# Tuning an antibody Fv against a ribonuclease P protein

Target, the ribonuclease P protein component from Bacteroidia: MNRTFPKSEHLYGIKTIERLYNQGSVFVSYPFRVVYFMVEDKTESVPVRAMVSVSKRKFKNAVDRNRIKRLMRETYRLNKSRLIEFIRENDLNVHLAFQYISDEIISFAEMNSKMEKALDKLIKIISVKVKNIDEIG

Starting Fv: VH: EVQLQQSGAELVRPGASVKLSCKASGYTFTDYQMHWVKQTPVHGLEWIGAIFLDDGHIVYNQKFKGKATLTADISSTTAYMELRSLTSEDSAVYFCISESNSFTSDYWGQGTTLTVSS VL: DIVMTQSPSSLAVSAGEKVTLSCKSSQSFDDPFELPHTLAWYQQKPGLSPTLLIYWLSRRASGVPDRFTGSGSGTDFTLTITSVQAEDLAVYYCKQYDGKWTFGGGTKLEIK

Co-folded model of the target and the binder:
């Protein structure tokens, strides 16, 4: 199985990120603050585009920030397939951000478990929203 | 409607412990964070810590580590804060706060006044 | 740790005046992704619990009149009340979120 996180799946662009944070929905799944926005433009090339964020205020050492970002991207890459299949099967497009809110650098094993949990929660939340839309309309 | 009902005022002696409660209703308890805040005239609002009710993870303000212990009972939708080794400096109003997933709203309890007096 | 410093500590103004309350962070919030999601303002009227006034730097909480405006960047944040009313008598707190909460010391607003 190819478990890559290619550039086409990365969220970038200041206006796109601003829309995500201004219009998106948020939930917490410690150690992540998860921000997501269900995109209406059906011309998106991939079901999900994602980014990660680590605070310079909490982690002043760039090496530490980069290690946390790598752990978040690696664990996302390994756990994303269920989310991507769910989003694709429901004909959706989602922009997604993970903000790291812990003061500590956690292990790969713990990060992987927490990322899987965060993605399962996201699927559940979006599943409820899709069901409510169908019932209304 | 969301409601946080805190336990009543407490008058305690120095050296004792007290356990304050915060009963939540009107929302899914485990989908939110429960925060605790101390208020005094001298220091204003001071954050004590939070418990993430979905997995039980607790974050403390370093100042309150060893002083405060945060717990919750999911079945009764009640959060607790125990303060130990009380001194007059612990006299304050204590609030519980339920913070929404979106950080667009939070709900504050009415506050519990704690007086530590010899 | 982050320190939030509010100024002035108190002021008294006449109804209808414009006021600007300052909140300064000891550390910069350079990332625009984090700034709108971290800074909040609270209003605490006498004898009551605090209530959320502004979240994500500049968004008004439900039911908050549009005379309240939050703004700022970097380390400098402001709450502006464009036409103060008697009911605005309160202490105003800023709060920063960075995995934990940090409050400013508060600004007491009195109406002459």
């Amino acid at each position: 199985m190819n478990r890559t996180f290619p550039k086409s799946e990365h969220l970038y662009g200041i206006k796109t990120i601003e829309r995500l944070y201004n219009q998106g929905s948020v939930f917490v799944s410690y150690p992540f603050r998860v921000v997501y926005f269900m995109v209406e433009d059906k011309t998106e090339s991939v079901p999900v585009r994602a980014m990660v964020s680590v605070s310079k205020r909490k982690f002043k050492n760039a090496v530490d920030r980069n290690r946390i970002k790598r752990l978040m991207r690696e664990t996302y890459r390994l756990n994303k397939s269920r989310l991507i299949e769910f989003i694709r099967e429901n004909d959706l497009n989602v922009h997604l951000a993970f903000q790291y809110i812990s003061d500590e650098i956690i292990s790969f094993a713990e990060m992987n478990s927490k990322m899987e949990k965060a993605l399962d929660k996201l699927i559940k939340i979006i599943s409820v929203k899709v069901k409510n839309i169908d019932e209304i309309g | 409607e969301v409601q946080l009902q805190q336990s009543g005022a407490e008058l305690v002696r120095p050296g004792a412990s007290v356990k304050l409660s915060c009963k939540a209703s009107g929302y899914t308890f485990t989908d939110y964070q429960m925060h605790w805040v101390k208020q005094t005239p001298v220091h204003g609002l001071e954050w004590i810590g939070a418990i993430f009710l979905d997995d039980g993870h607790i974050v403390y303000n370093q100042k309150f580590k060893g002083k405060a212990t945060l717990t919750a009972d999911i079945s009764s939708t009640t959060a607790y804060m125990e303060l130990r080794s009380l001194t007059s400096e612990d006299s304050a109003v204590y609030f519980c706060i339920s913070e929404s997933n979106s950080f667009t709203s939070d709900y504050w309890g009415q506050g519990t006044t704690l007086t530590v007096s010899s | 740790d982050i320190v939030m410093t509010q100024s002035p500590s108190s002021l008294a103004v006449s109804a209808g005046e414009k006021v600007t309350l300052s909140c300064k962070s000891s550390q910069s919030f350079d990332d625009p992704f984090e700034l709108p999601h971290t800074l909040a303002w609270y209003q605490q009227k006498p004898g009551l619990s605090p209530t959320l006034l502004i979240y994500w730097l500049s968004r008004r909480a439900s039911g908050v009149p549009d005379r309240f405006t939050g703004s700022g960047s970097g380390t400098d944040f402001t709450l502006t009340i464009t036409s103060v009313q008697a009911e605005d008598l309160a202490v105003y707190y800023c709060k920063q979120y960075d995995g934990k909460w940090t409050f400013g010391g508060g600004t007491k607003l009195e109406i002459k």

The site spans strands carrying V26, V28 and R33, a helix carrying I17 and Y21, a loop with R57 and K58, and a helical stretch with K114 and K117. It thus mixes hydrophobic surface with positive charge.

All structures and binding outcomes here are computed, not measured. Binder residues are marked VH or VL and numbered sequentially along each chain; unmarked residues belong to the target. Each variant is built on the current lead, initially the starting Fv, and compared with it.

## 1. VH F52L and VH D55V

The predicted verdict on VH F52L with VH D55V: much worse. In the lead's CDR-H2, VH F52 rests against V28 and Y30, and VH D55 forms salt bridges with K114 and K117. The swaps remove a ring and a charge, but the variant cannot be placed reliably on the target, so its contacts offer no explanation.

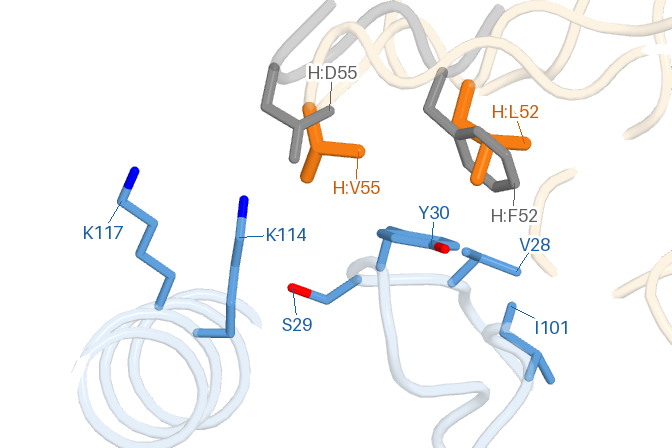
VH F52L and VH D55V near V28, Y30, K114 and K117, with old side chains gray, new ones orange and target residues blue. These views use one predicted model apiece and draw its polar contacts as dashes; the discussion ignores those that don't recur across predictions.

## 2. VL H37F and VL T38S

With VL H37F and VL T38S present, the binder's hold is predicted to tighten. Neither CDR-L1 position had a stable contact before. Now VL F37 packs against Y21, V26, R33 and V35, a largely nonpolar patch suited to a ring, and VL S38 hydrogen-bonds to R33. Either could contribute, and this variant becomes the current lead.

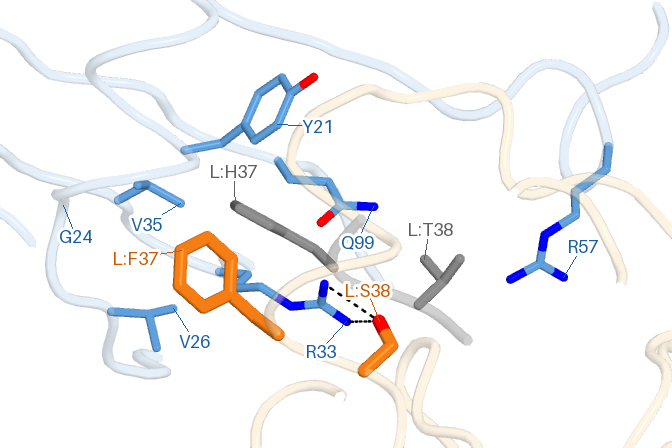
VL H37F and VL T38S near Y21, V26, R33 and V35.

## 3. VH F103L and VL P36R

The VH F103L, VL P36R variant is expected to bind more tightly than the current lead. In CDR-H3, VH L103 keeps the phenylalanine's contact with V28. In CDR-L1, VL R36 lies against Y21 as the proline did, and adds a hydrogen bond to its backbone, which proline cannot donate. That bond may help, though the swaps are not tested separately. Both carry forward.

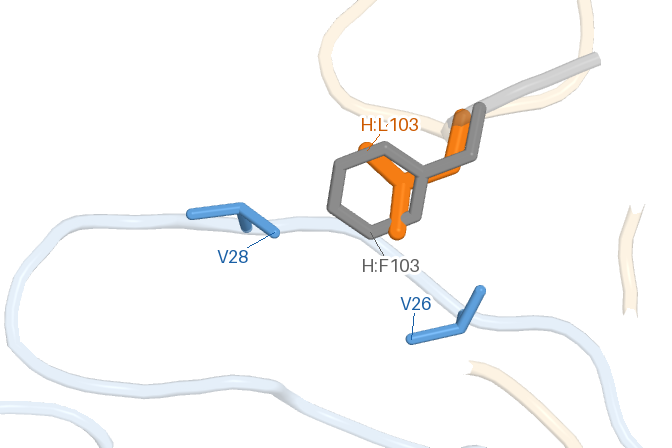
VH F103L beside V26 and V28.

## 4. VL E34D and VL F37H

Relative to the current lead, VL E34D with VL F37H probably binds better, by prediction. VL E34 paired with R57, whereas the shorter VL D34 forms salt bridges with R33 as well as R57. VL H37, the starting residue restored, keeps the phenylalanine's packing and adds hydrogen bonds involving the Y21 backbone and R33.

Histidine had no stable contact here at the start, so its usefulness seems to depend on the surrounding loop. This variant takes over as the current lead.

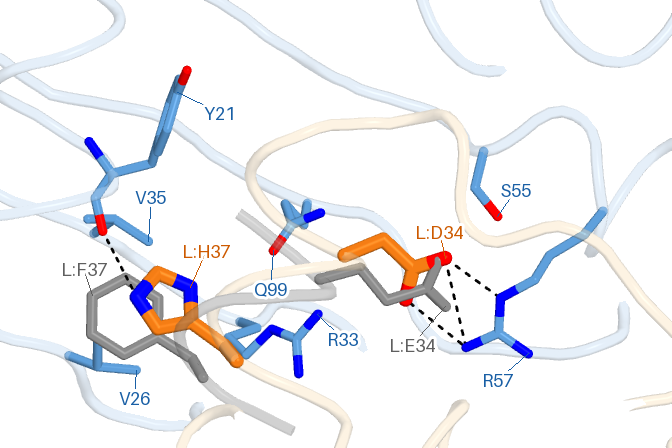
VL F37H and VL E34D among Y21, V26, R33, V35 and R57.

## 5. VL F33L and VL D34E

For VL F33L with VL D34E, the computed verdict is much worse. In the lead, VL F33 sits in a mostly hydrophobic pocket formed by I17, L20, Y21, V35, M51, A97 and Q99. Leucine retains only Y21, and VL E34 merely grazes R33 and Q99, forming no salt bridge. Glutamate served in earlier leads, so the vacated pocket may matter more.

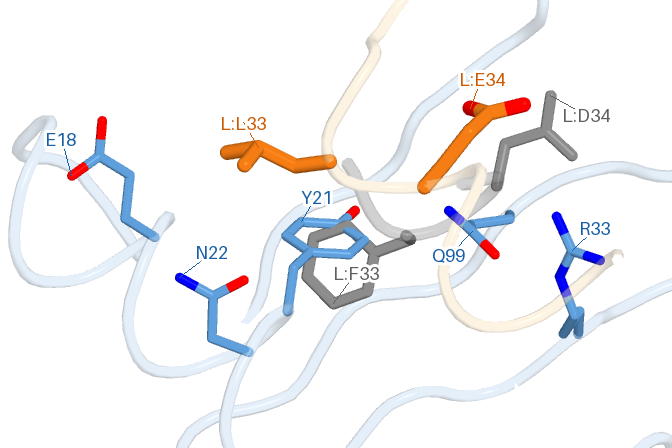
VL F33L and VL D34E near Y21, R33 and Q99, with the old binder overlaid on the new pose.

## 6. VH S102V and VL D34N

Once VH S102V and VL D34N are in place, the modelled hold loosens sharply. VH position 102 only brushes V26 and F27 with either side chain. VL N34 resembles aspartate in shape but lacks its charge, and trades the salt bridges to R33 and R57 for a hydrogen bond to Q99. That trade is the likelier cause.

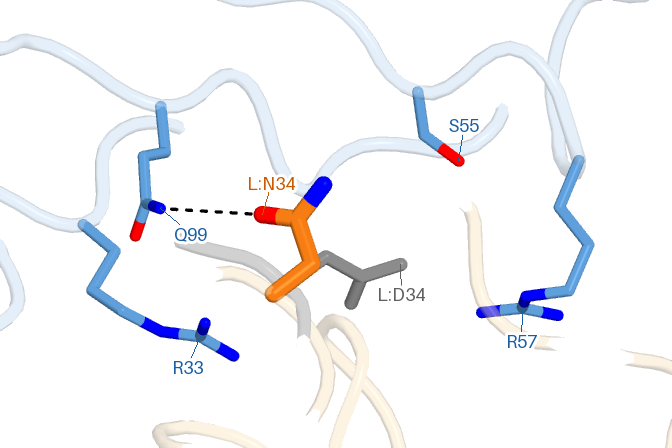
VL D34N near R33, R57 and Q99.

## 7. VL D98Q and VL G99P

The variant with VL D98Q and VL G99P should, by prediction, bind less tightly than the current lead. In CDR-L3, VL Q98 keeps the backbone hydrogen bond to K58 but exchanges the R57 salt bridge for packing on R33 and I101. VL P99 leans on I101, which glycine scarcely reached. The added packing apparently fails to offset the lost charge or a stiffer loop.

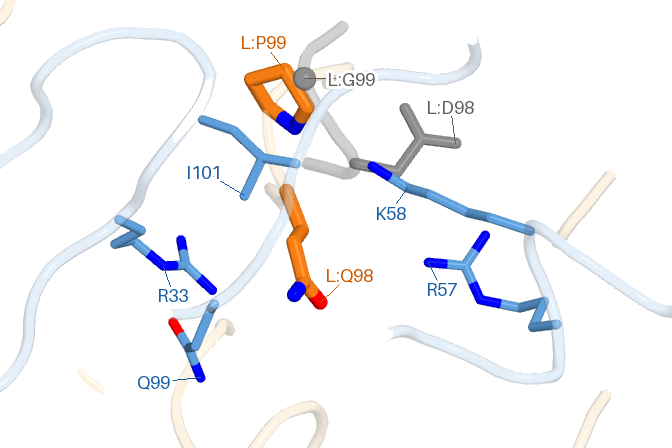
VL D98Q and VL G99P near R33, R57, K58 and I101.

## 8. VL F33M and VL G99D

Compared with the current lead, VL F33M with VL G99D is predicted to bind far worse. VL D99 gains a salt bridge to K58 and contacts with Y30 and I101. However, VL M33 touches only M51 and S53, leaving most of the pocket, and VL D34 loses R33. A flexible chain seems a poor substitute for the flat ring.

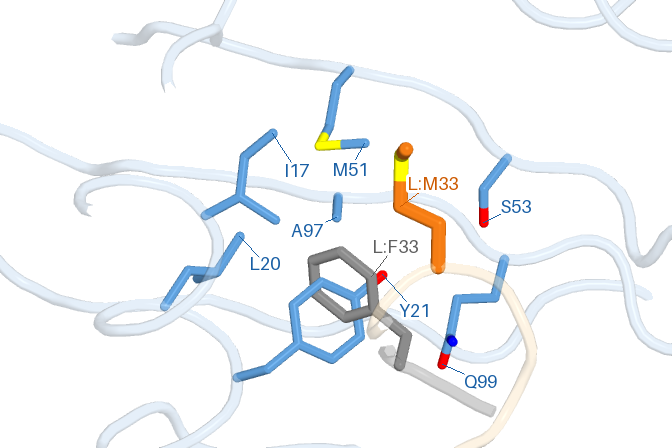
VL F33M near I17, L20, Y21, M51 and S53.

## 9. VL F33Y and VL D98G

The modelled verdict on VL F33Y with VL D98G: much worse. VL Y33 lies against I14, I17 and Y21, losing V35, M51 and A97, perhaps because its hydroxyl fits the pocket poorly. VL G98 keeps the backbone bond to K58 but has no side chain to pair with R57. Either loss could matter.

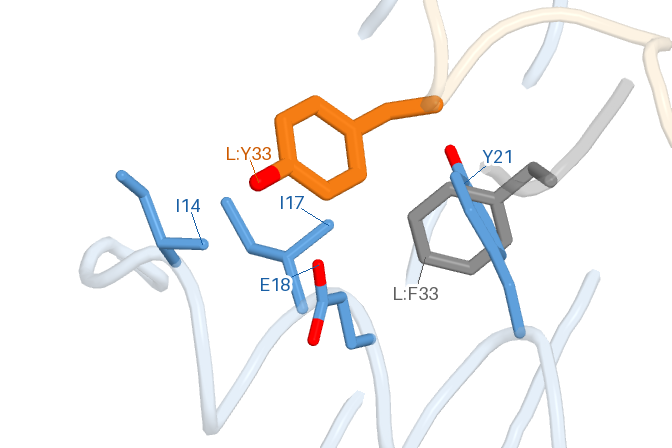
VL F33Y near I14, I17 and Y21, with the old binder overlaid on the new pose.

## 10. VL F29L and VL F33Y

Given VL F29L and VL F33Y, the binder's grip is expected to loosen greatly. In CDR-L1, VL F29 packed against R57, while leucine hardly reaches it. VL Y33 keeps only I17 from the pocket. Tyrosine has now left the pocket alongside different partner swaps, which strengthens the suspicion that its hydroxyl is unwelcome.

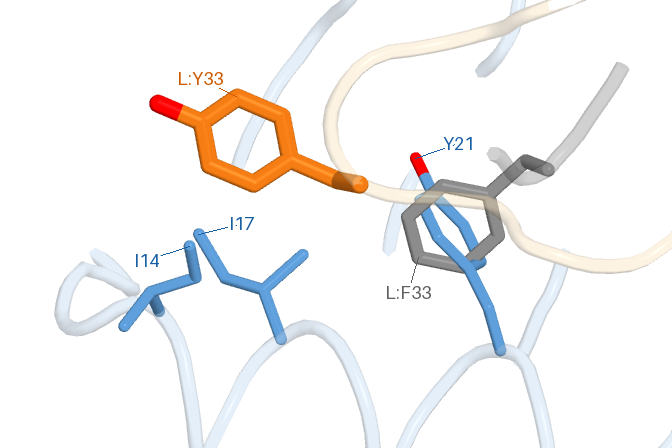
VL F33Y near I14, I17 and Y21, with the old binder overlaid on the new pose.

## 11. VH N101W and VL D34Q

The VH N101W, VL D34Q variant is predicted to bind much less tightly than the current lead. In CDR-H3, VH W101 preserves the backbone pairing with V28 and reaches K121, but loses asparagine's side-chain bond to the V28 backbone. Neutral VL Q34 only skims R33 and R57. As with VL D34N, the lost charge is a plausible contributor.

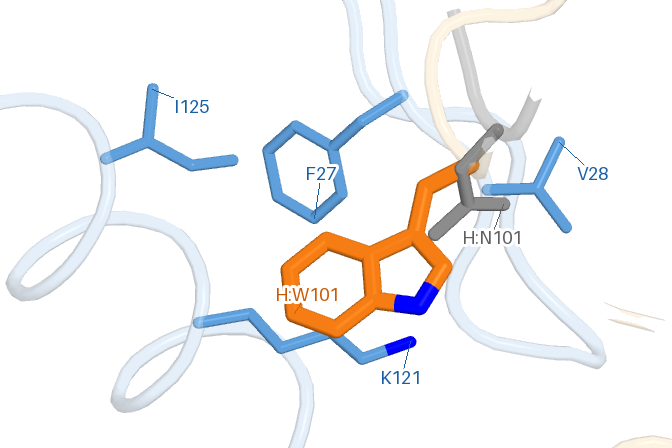
VH N101W near F27, V28 and K121.

## 12. VL H37W and VL W56L

Against the current lead, VL H37W with VL W56L probably binds far worse, according to the model. VL W37 covers the histidine's patch plus G24 but loses the hydrogen bond to the Y21 backbone. In CDR-L2, VL L56 still contacts V26, as tryptophan did. Meanwhile VL F33 loses V35 and M51, suggesting that the bulkier ring nearby may dislodge it.

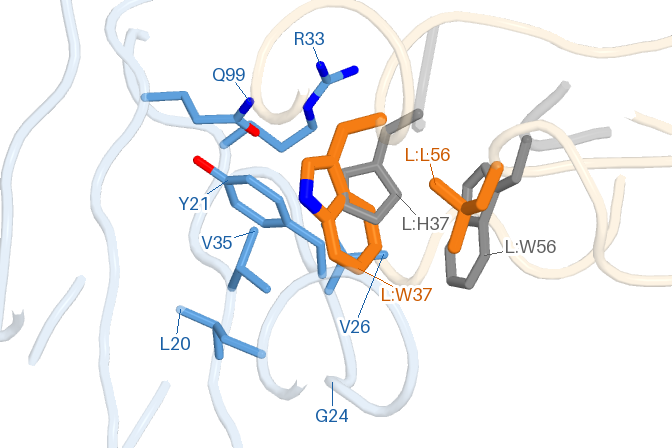
VL H37W and VL W56L near Y21, G24, V26, R33 and V35.

## 13. VH D55L and VH V59L

For VH D55L with VH V59L, the predicted verdict is about the same. VH L55 gives up the K114 salt bridge and packs against K117, while VH L59 contacts Y30 as valine did. This CDR-H2 charge therefore looks replaceable, hinting that VH F52L was the costlier swap in variant 1. The current lead stays.

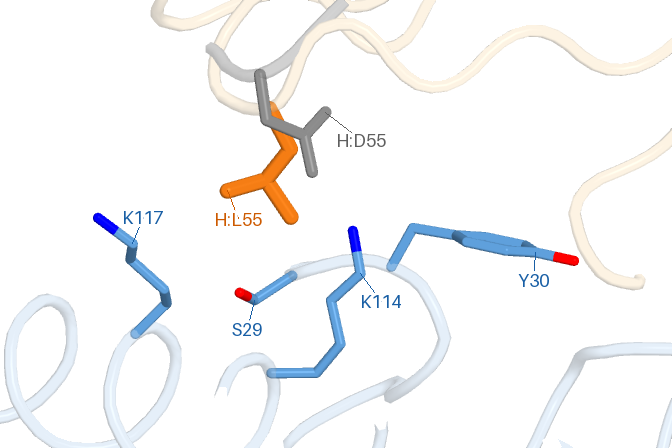
VH D55L near Y30, K114 and K117.

## 14. VH D54Q and VL D31N

With VH D54Q and VL D31N present, the computed hold loosens. In CDR-H2, VH D54 formed a salt bridge with K121, which glutamine only grazes. In CDR-L1, slight contacts from VL D31 to S53, S55 and Q99 give way to a slight one with Y21. Both swaps remove negative charge facing a basic target, which may explain the decline.

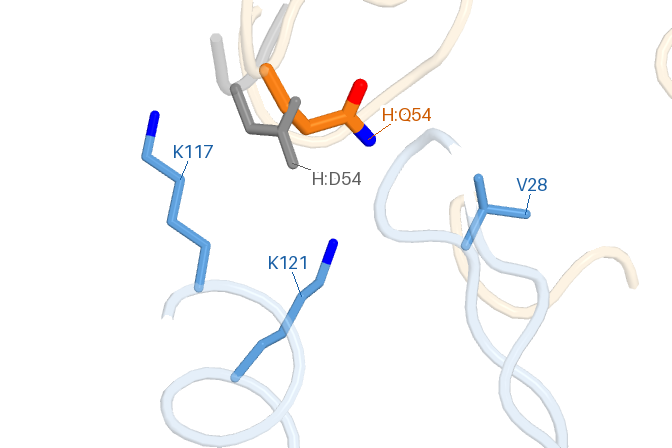
VH D54Q near V28, K117 and K121.

## 15. VH F52D and VL G99V

The variant carrying VH F52D and VL G99V is expected to bind far less tightly than the current lead. VH D52 loses the ring's packing on V28 and scarcely meets Y30, and the VH D54 salt bridge to K121 disappears. VL V99 adds packing on Y30 and I101. A likely problem is placing a charge against nonpolar surface.

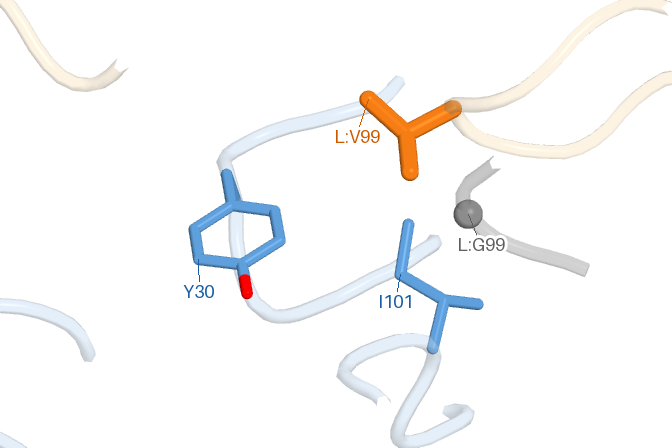
VL G99V beside Y30 and I101.

## 16. VH D54E and VL S38D

Relative to the current lead, VH D54E with VL S38D is predicted to bind much worse. VH E54 keeps the K121 salt bridge and adds contact with K117, while VL D38 turns serine's hydrogen bond to R33 into a salt bridge. These contacts do not explain the drop. Elsewhere, VL P32 loses Y21 and VL F33 loses L20, so CDR-L1 may have shifted.

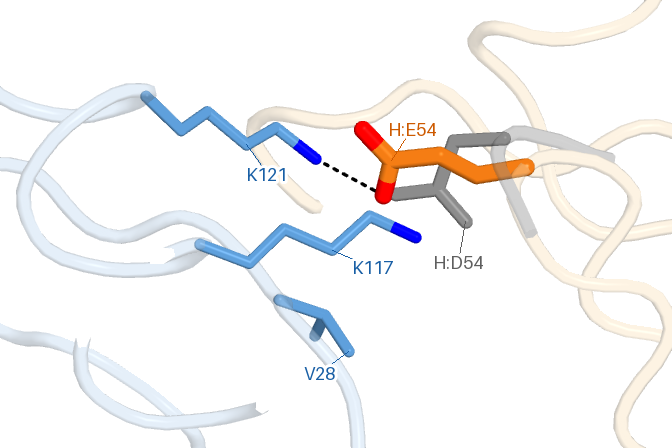
VH D54E near V28, K117 and K121.

## 17. VL S28Q and VL S38Y

The computed verdict on VL S28Q with VL S38Y: much worse. VL position 28 only brushes R57 before and after. VL Y38 packs against R33 but loses serine's hydrogen bond, and VL P32 and VL F33 again lose Y21 and L20, respectively. The loop may need a small, neutral residue at VL position 38.

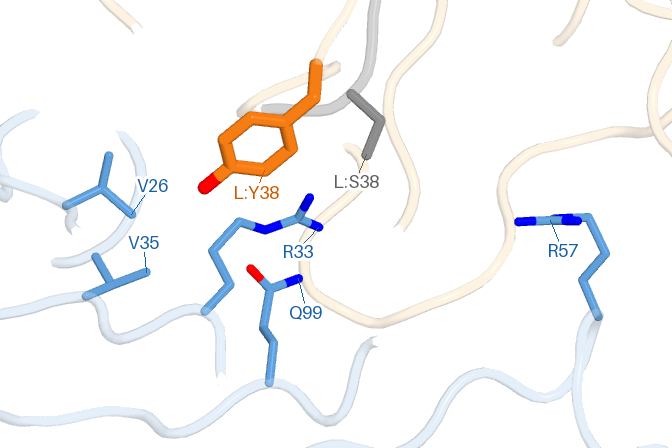
VL S38Y near V26, R33, V35 and R57.

## The resulting design

Variant 4 is the best overall and is predicted to bind far better than the starting Fv, with a confidently modelled interface. Its net swaps are VH F103L, VL E34D, VL P36R and VL T38S.

Final Fv: VH: EVQLQQSGAELVRPGASVKLSCKASGYTFTDYQMHWVKQTPVHGLEWIGAIFLDDGHIVYNQKFKGKATLTADISSTTAYMELRSLTSEDSAVYFCISESNSLTSDYWGQGTTLTVSS VL: DIVMTQSPSSLAVSAGEKVTLSCKSSQSFDDPFDLRHSLAWYQQKPGLSPTLLIYWLSRRASGVPDRFTGSGSGTDFTLTITSVQAEDLAVYYCKQYDGKWTFGGGTKLEIK

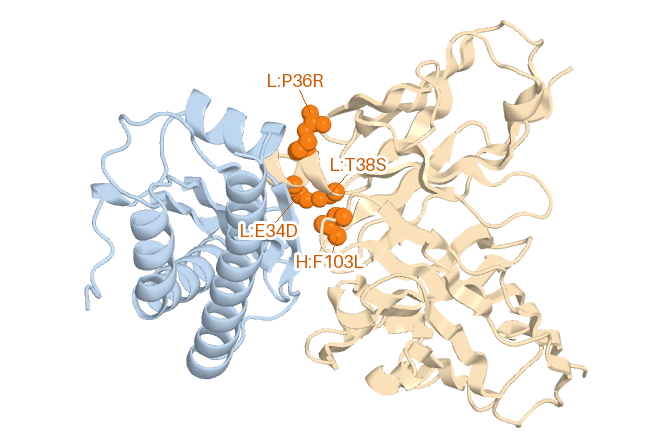
The whole final complex, with the target pale blue, the binder pale orange and side chains that differ from the start as orange spheres.

## What the predictions favor

Because the swaps come in pairs, these preferences are inferences. CDR-L1 carries much of the modelled interface. The predictions favor phenylalanine at VL 33, filling the pocket around I17, L20, Y21, V35 and M51, and a short acid at VL 34, engaging R33 and R57. They also favor histidine at VL 37, combining packing with hydrogen bonding, and serine at VL 38, facing R33.

Elsewhere, they favor aspartates at VL 98 and VH 54, pairing with R57 and K121, and an aromatic ring at VH 52, against V28 and Y30. Arginine at VL 36 and leucine at VH 103 fit well against Y21 and V28, respectively, while VH 55 and VH 59 appear tolerant of leucine.

The predictions argue against replacing VL F33, even with tyrosine, neutralizing the acids that face R33 and R57, or adding bulk at VL 37 and VL 38. A new salt bridge or extra packing does not appear to compensate for unseating CDR-L1.